A glutamate in a loop of the target, a Prevotellaceae protein known as Bacterial surface protein 26-residue, lay where all three complementarity-determining regions (CDRs) of a nanobody converged. Every structure and effect described here came from a computed assessment of the interface, and none was measured.

Target sequence, possibly one domain of the protein: MNSMFSGCSSLTSLNLSNFKTENVKDMSYMFSDCSSLTSLNLSNFKTENVKDMNSMFSGCSRLTSLNLSNFKTENVQNMNSMFSGCSSLTSLDLSNFKTENVEAMSHMFYKCNSLQTIYCNTTWTCSLSWDMFSGCTSLQGAVPYDESETDVSVANPETGYFTKKESTGVTTVTTDGDANIQAIYSTDGKRLNELQSGLNIVRMSNGTTQKILRK

Starting nanobody, numbered sequentially along the chain: EVQLVESGGGLVQAGGSLRLFCAASGFTVSDYVTSWLRQAPGKRREWVALIYKSGKIHYADSVKDRFTISRDNAKNTVSLQMNSLKPEDTAIYFCARRNSGKSLKKGTPAIYWGQGTQVTVSS

The predicted pose of the binder on its target:
Amino acid sequence: MNSMFSGCSSLTSLNLSNFKTENVKDMSYMFSDCSSLTSLNLSNFKTENVKDMNSMFSGCSRLTSLNLSNFKTENVQNMNSMFSGCSSLTSLDLSNFKTENVEAMSHMFYKCNSLQTIYCNTTWTCSLSWDMFSGCTSLQGAVPYDESETDVSVANPETGYFTKKESTGVTTVTTDGDANIQAIYSTDGKRLNELQSGLNIVRMSNGTTQKILRK
Amino acid sequence: EVQLVESGGGLVQAGGSLRLFCAASGFTVSDYVTSWLRQAPGKRREWVALIYKSGKIHYADSVKDRFTISRDNAKNTVSLQMNSLKPEDTAIYFCARRNSGKSLKKGTPAIYWGQGTQVTVSS
């Protein structure tokens, strides 16, 4: 499916409801330069076998939103320019992305000049990330956007340009890296639905246990 | 290897001052972006101050004009001067260093963290 709709600059809409994507390994350039599309429904896409998403939405300059919550990215190796030139997007929720196998992220958000928020609770690493956030002049993450800091070193929600997405019903506590709260206990060992006043024993998704004192 | 050790925390009255220090080893502080973060009880860890390789500085709005980050290249330290402290500044304060994009390969940490130092501001 690489480049299937690439350069379709006059398309204003696209119906993909009959597409079967479960065996697709390559989605590179699939919607590249679809510069008149204002929306795209990908809810039927199955991406678990996809290895390449290079430039998948590059030049989709009129897209105002994009829902990728059904994407499975654990096998993706290339995300170069994936959203390059998506100049009308104001937010992206990438909290479901798994980037451990991604080898390239150069230009991933290049010239996304209306993008204000990227939701992601994890810190990304990648050896190739040149100009990943160049031109993201509206981006508001954990720290202010700075045009001198545009590689993957700012792809995180603590010292970079990502924004953590809040978990329903749980107040965020200190965690190292990407761990989430799995369970909360009192000092008596009783399971709690939320942090209580005093000392709480917090088990994290990474298997660690932390003691959290709430006043 | 790369280490960051925070010091200078403690108990202080509201309106008081503290100075935190981050002693770096295994790297030169001026070659990397260094930041101070804090985590109050029951809250997520949040950024408070950041100093770039160039010396350019940013502050979170909540601490602007009260906190001053600085770098001492001769001592290889980053410090945080905290003035006009409020009870809501009570937190564990962490020193952190970004890894550079050139060095961000799989298996290397994206961020190096210190162990943290407790600051408690009593009303």

That glutamate, E149, formed a salt bridge with the binder's R98 and lay against its Y52. Nearby, the target's D146 paired with binder K56, while framework residues covered further loops. This design was the first incumbent, the best so far, on which mutants were built.

## Mutant 1: positions 53 and 100

With K to I at position 53 and S to G at position 100, the predicted interaction with the target suffered. K53 in CDR2 had only grazed the target's E149, and S100 in CDR3 its S153. The mutant could not be placed reliably, and such faint contacts did not explain the loss.

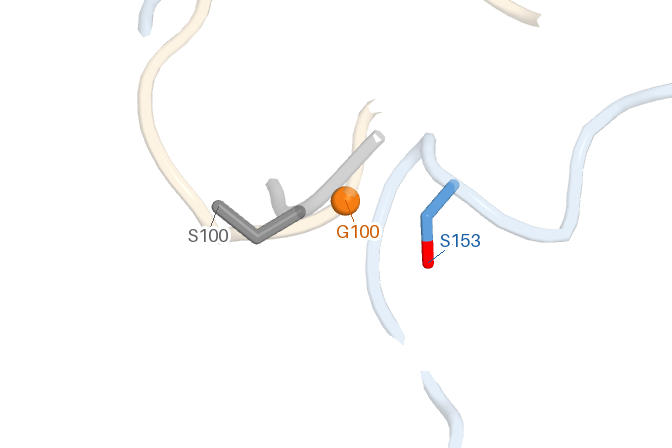
S to G at position 100 beside target S153, with the old side chain gray, the new one orange and the target blue. In every panel, a dashed line is a polar contact in that particular model; the description keeps to bonds found in a majority of the models.

## Mutant 2: position 106

The mutant with K to E at position 106 behaved as a compromised binder in the prediction. This CDR3 lysine had donated hydrogen bonds to the backbone of target E100 and V102. Glutamate cannot do so, which may be why no convincing binding arrangement emerged.

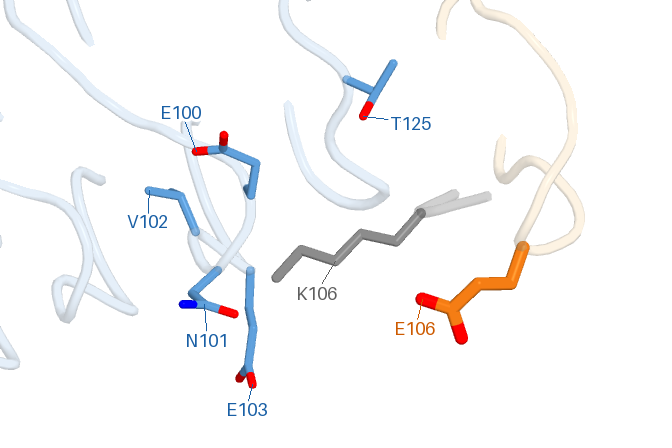
K to E at position 106, laid onto the earlier pose near target E100 and V102.

## Mutant 3: position 52

When introduced into this binder, Y to R at position 52 had essentially no effect on predicted binding. The CDR2 tyrosine had rested against target D146 and E149; arginine added a salt bridge to D146 but left E149. Binder R98 also shifted its packing from target S153 to T159. Gains and losses plausibly cancelled, and the incumbent stayed.

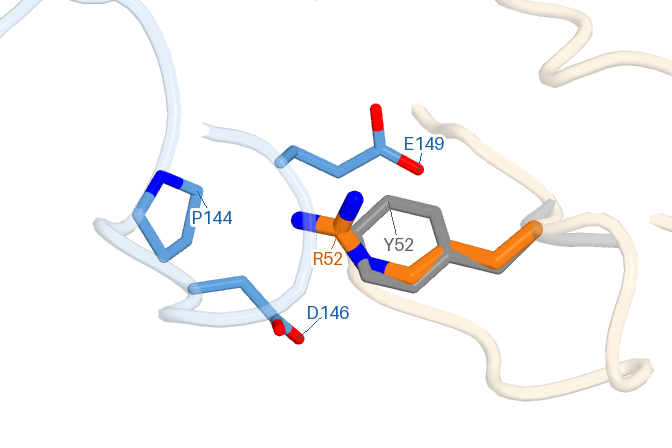
Y to R at position 52 near target D146 and E149, with the old binder laid onto the new pose.

## Mutant 4: positions 98 and 105

Against the target, the form with R to Y at position 98 and K to P at position 105 was predicted to perform far worse than the incumbent. In CDR3, R98 had paired with target E149, lain against S153 and V154, and hydrogen-bonded to the T159 backbone; K105 had no lasting partner. No dependable complex emerged. Loss of the salt bridge, a loop constrained by proline, or both could have been responsible.

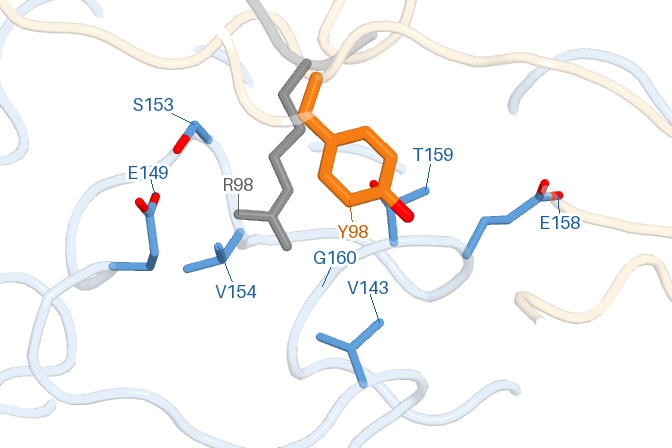
R to Y at position 98, laid onto the earlier pose among target E149, S153, V154 and T159.

## Mutant 5: positions 106 and 110

Had K to E at position 106 and A to T at position 110 gone ahead, the incumbent would have been the better predicted binder. A110 in CDR3 had merely brushed target T123, W124 and T125, and the mutant's placement was uncertain. Threonine evidently failed to rescue the charge reversal, although its own effect was not isolated.

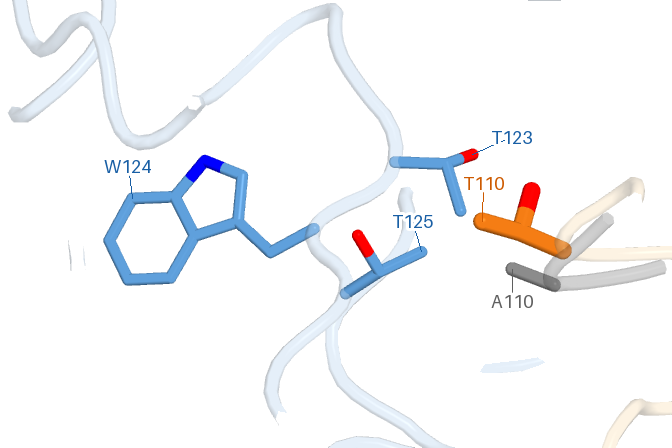
A to T at position 110, laid onto the earlier pose beside target T123, W124 and T125.

## Mutant 6: positions 52 and 104

The mutant with Y to F at position 52 and L to S at position 104 was a weaker predicted binder than the incumbent. Phenylalanine removed a hydroxyl near target D146 and E149, while serine shortened a CDR3 side chain that had skimmed target T125, C126, S127 and V152. Without a trustworthy structure, or either mutation alone, the cause remained open.

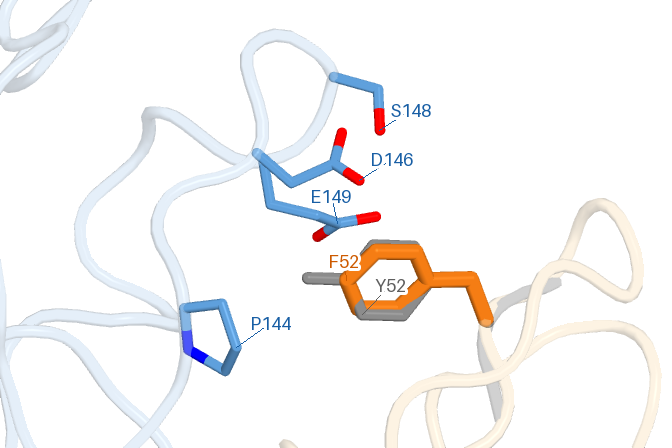
Y to F at position 52, laid onto the earlier pose near target D146 and E149.

## Mutant 7: positions 56 and 104

After K to S at position 56 and L to Q at position 104, the modelled interaction suffered. Serine could not preserve the salt bridge from CDR2 to target D146, a plausible cost. The complex was too uncertain to show what glutamine did in place of the loosely touching leucine.

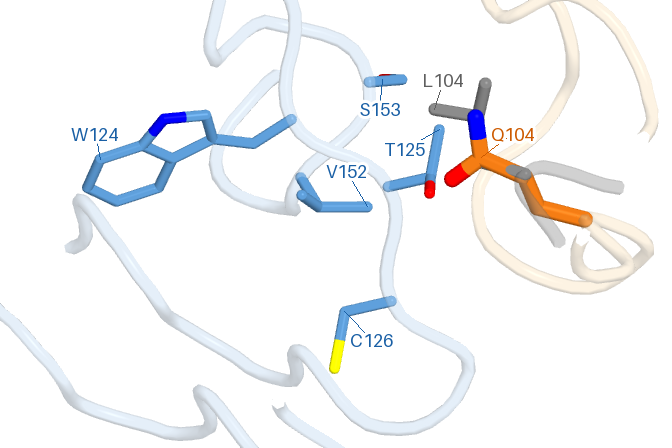
L to Q at position 104 near target T125, C126 and V152.

## Mutant 8: position 98

The mutant carrying R to Q at position 98 behaved as a poorer binder in the computation. It found no well-defined position on the target. Glutamine is shorter than arginine and uncharged, so the result suggested that polarity alone could not replace the salt bridge to target E149 and the reach toward T159.

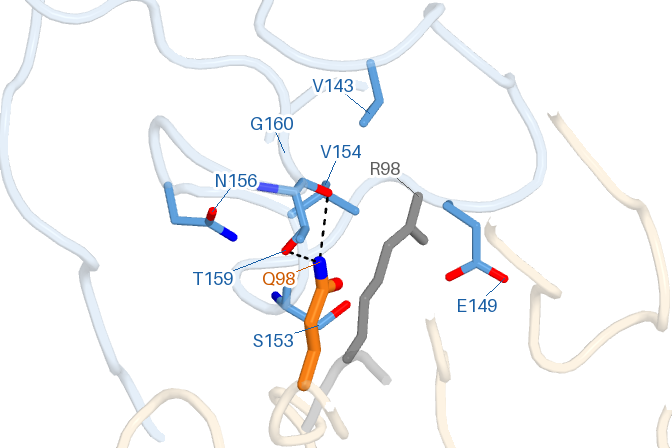
R to Q at position 98 among target E149, S153, V154 and T159.

## Mutant 9: positions 52 and 104

When introduced together, Y to R at position 52 and L to Q at position 104 improved predicted binding. R52 now formed salt bridges with both D146 and E149 of the target. Where leucine had made only glancing contact, Q104 settled against target T125 and hydrogen-bonded to the C126 backbone, a natural partner for an amide.

Since R52 alone had been neutral, glutamine appeared to supply the gain, at least alongside arginine. That also cast suspicion on the loss of K56 in mutant 7. Both mutations were carried forward in the new incumbent.

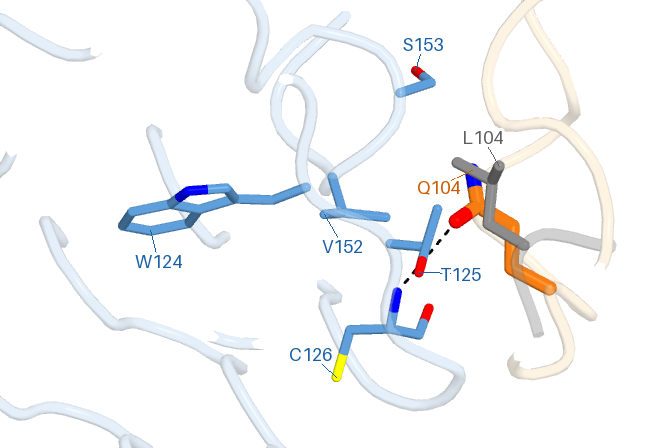
L to Q at position 104 beside target W124, T125 and C126.

## Mutant 10: positions 34 and 106

Against the target, the form with T to I at position 34 and K to E at position 106 performed far worse in the model than the new incumbent. T34 in CDR1 had no persistent target contact, whereas K106 had still bonded to the backbone of target E100. The mutant lacked a credible docking arrangement, and the pair alone could not apportion the blame.

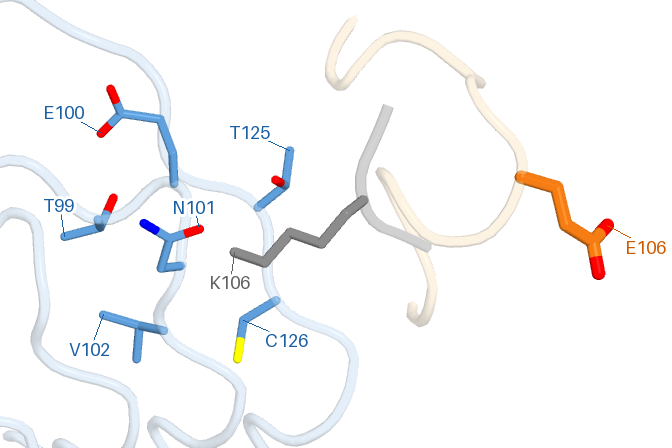
K to E at position 106, laid onto the earlier pose near target E100, V102 and T125.

## Mutant 11: position 106

Had K to E at position 106 gone ahead alone, the incumbent would have been by far the better predicted binder. Again no reliable complex formed, so a large loss did not require the mutation at position 34. Removing a hydrogen bond donor and bringing negative charge near target E100 probably both hurt.

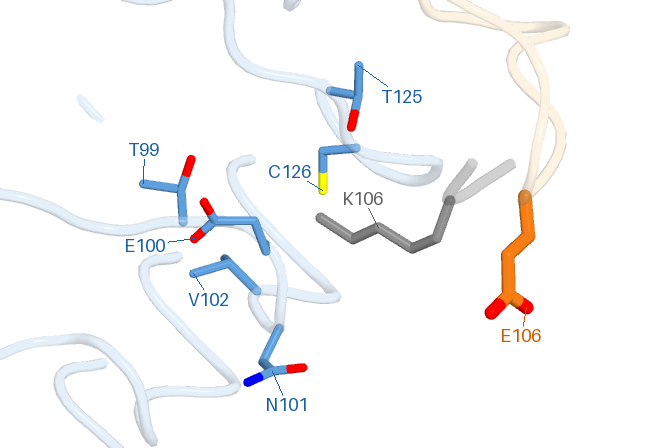
K to E at position 106 beside target T99, E100, N101 and V102.

## Mutant 12: position 58

The mutant with H to N at position 58 was a far stronger predicted binder than the incumbent. Both side chains at this CDR2 position lay against target P144, so the contacts did not explain the gain. The smaller amide may have fitted the proline ring more comfortably. This mutant became the incumbent.

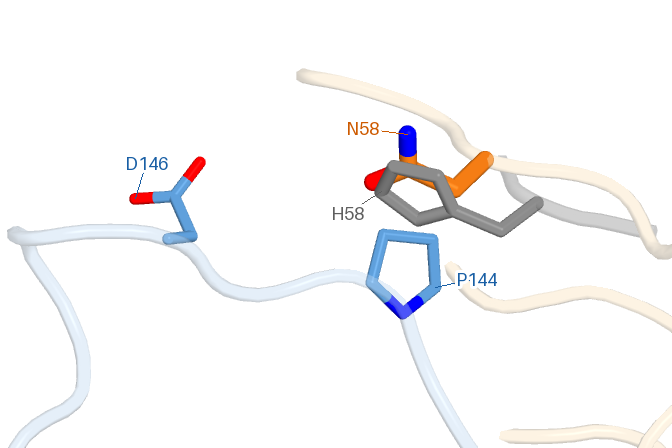
H to N at position 58 beside target P144 and D146.

## Mutant 13: position 33

With V to H at position 33, the computed interaction suffered greatly. The CDR1 valine had scarcely reached target E149, whereas histidine pressed against it and formed a hydrogen bond. Binder R98 also gained packing against target T159, but the backbone hydrogen bond from binder G101 to target D151 disappeared. The larger ring may have displaced CDR3, costing more than the new contacts repaid.

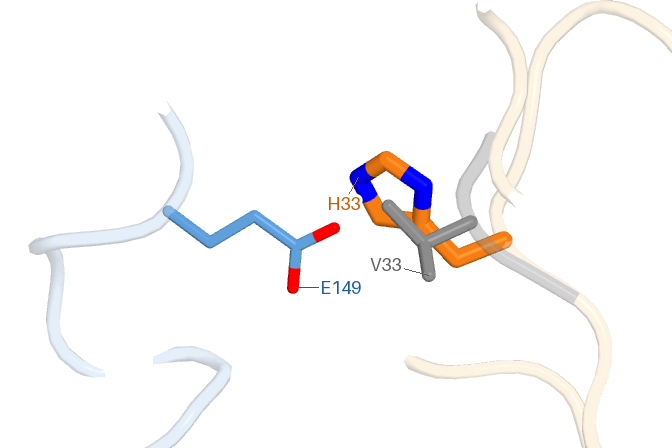
V to H at position 33 beside target E149.

## Mutant 14: position 35

The mutant with S to R at position 35 behaved as a severely compromised binder in the prediction. The small CDR1 serine had lightly touched target T159, and the arginine form could not be positioned with confidence. Despite the acidic surroundings, there was probably too little room for so long a side chain.

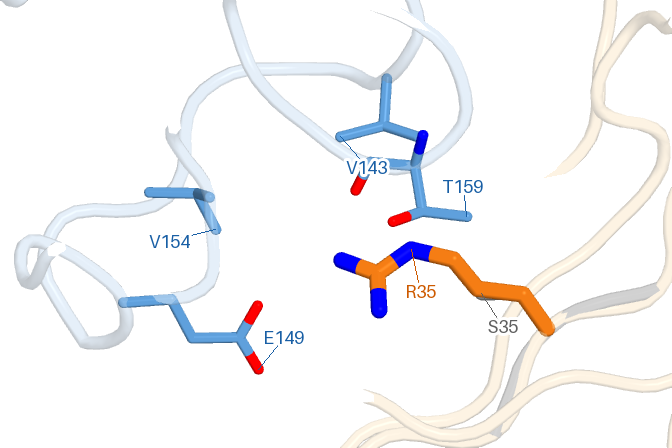
S to R at position 35, laid onto the earlier pose among target V143, E149, V154 and T159.

## Mutant 15: position 105

When introduced into this binder, K to R at position 105 left predicted binding about the same. Neither side chain at this CDR3 position held a stable contact with the target, and the charge was conserved. The mutation was not kept.

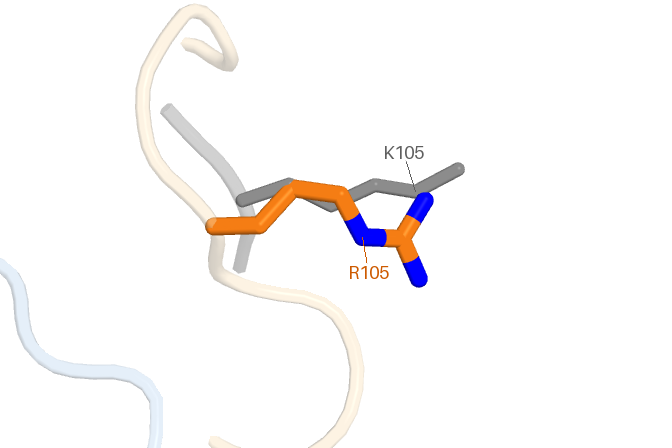
K to R at position 105, with no target residue close enough to be drawn.

## What the target favored

The best design was mutant 12, which carried Y to R at position 52, H to N at position 58 and L to Q at position 104. It was predicted to bind far better than the start, although confidence in its modelled interface was moderate.

Final sequence: EVQLVESGGGLVQAGGSLRLFCAASGFTVSDYVTSWLRQAPGKRREWVALIRKSGKINYADSVKDRFTISRDNAKNTVSLQMNSLKPEDTAIYFCARRNSGKSQKKGTPAIYWGQGTQVTVSS

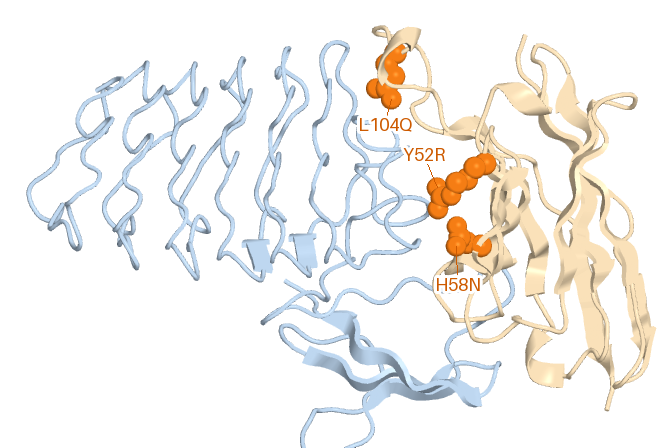
The whole final complex, with the target pale blue, the binder pale orange and the side chains that differ from the start as orange spheres.

The predictions favored long, positive side chains facing the target's acidic loop: binder R52 against D146 and E149, K56 against D146, and R98 against E149. They also favored amides, with N58 against target P144 and, in the company of R52, Q104 at the backbone of target C126. The binder's G101 backbone held target D151, while L50 and I111 met V143 and N156, respectively.

Framework residues, never varied, completed the interface. Binder L37, R45 and W113 gathered around target E158, W47 covered V143 and P144, and R44 paired with E166.

The predictions argued against replacing R98, against bulky residues at positions 33 and 35 and, less directly, against removing K56. Glutamate at position 106 was consistently disfavored, even though the lysine there was not among the final design's steady contacts. Positive charge appeared to suit this target only where it had both an acidic partner and room to reach it.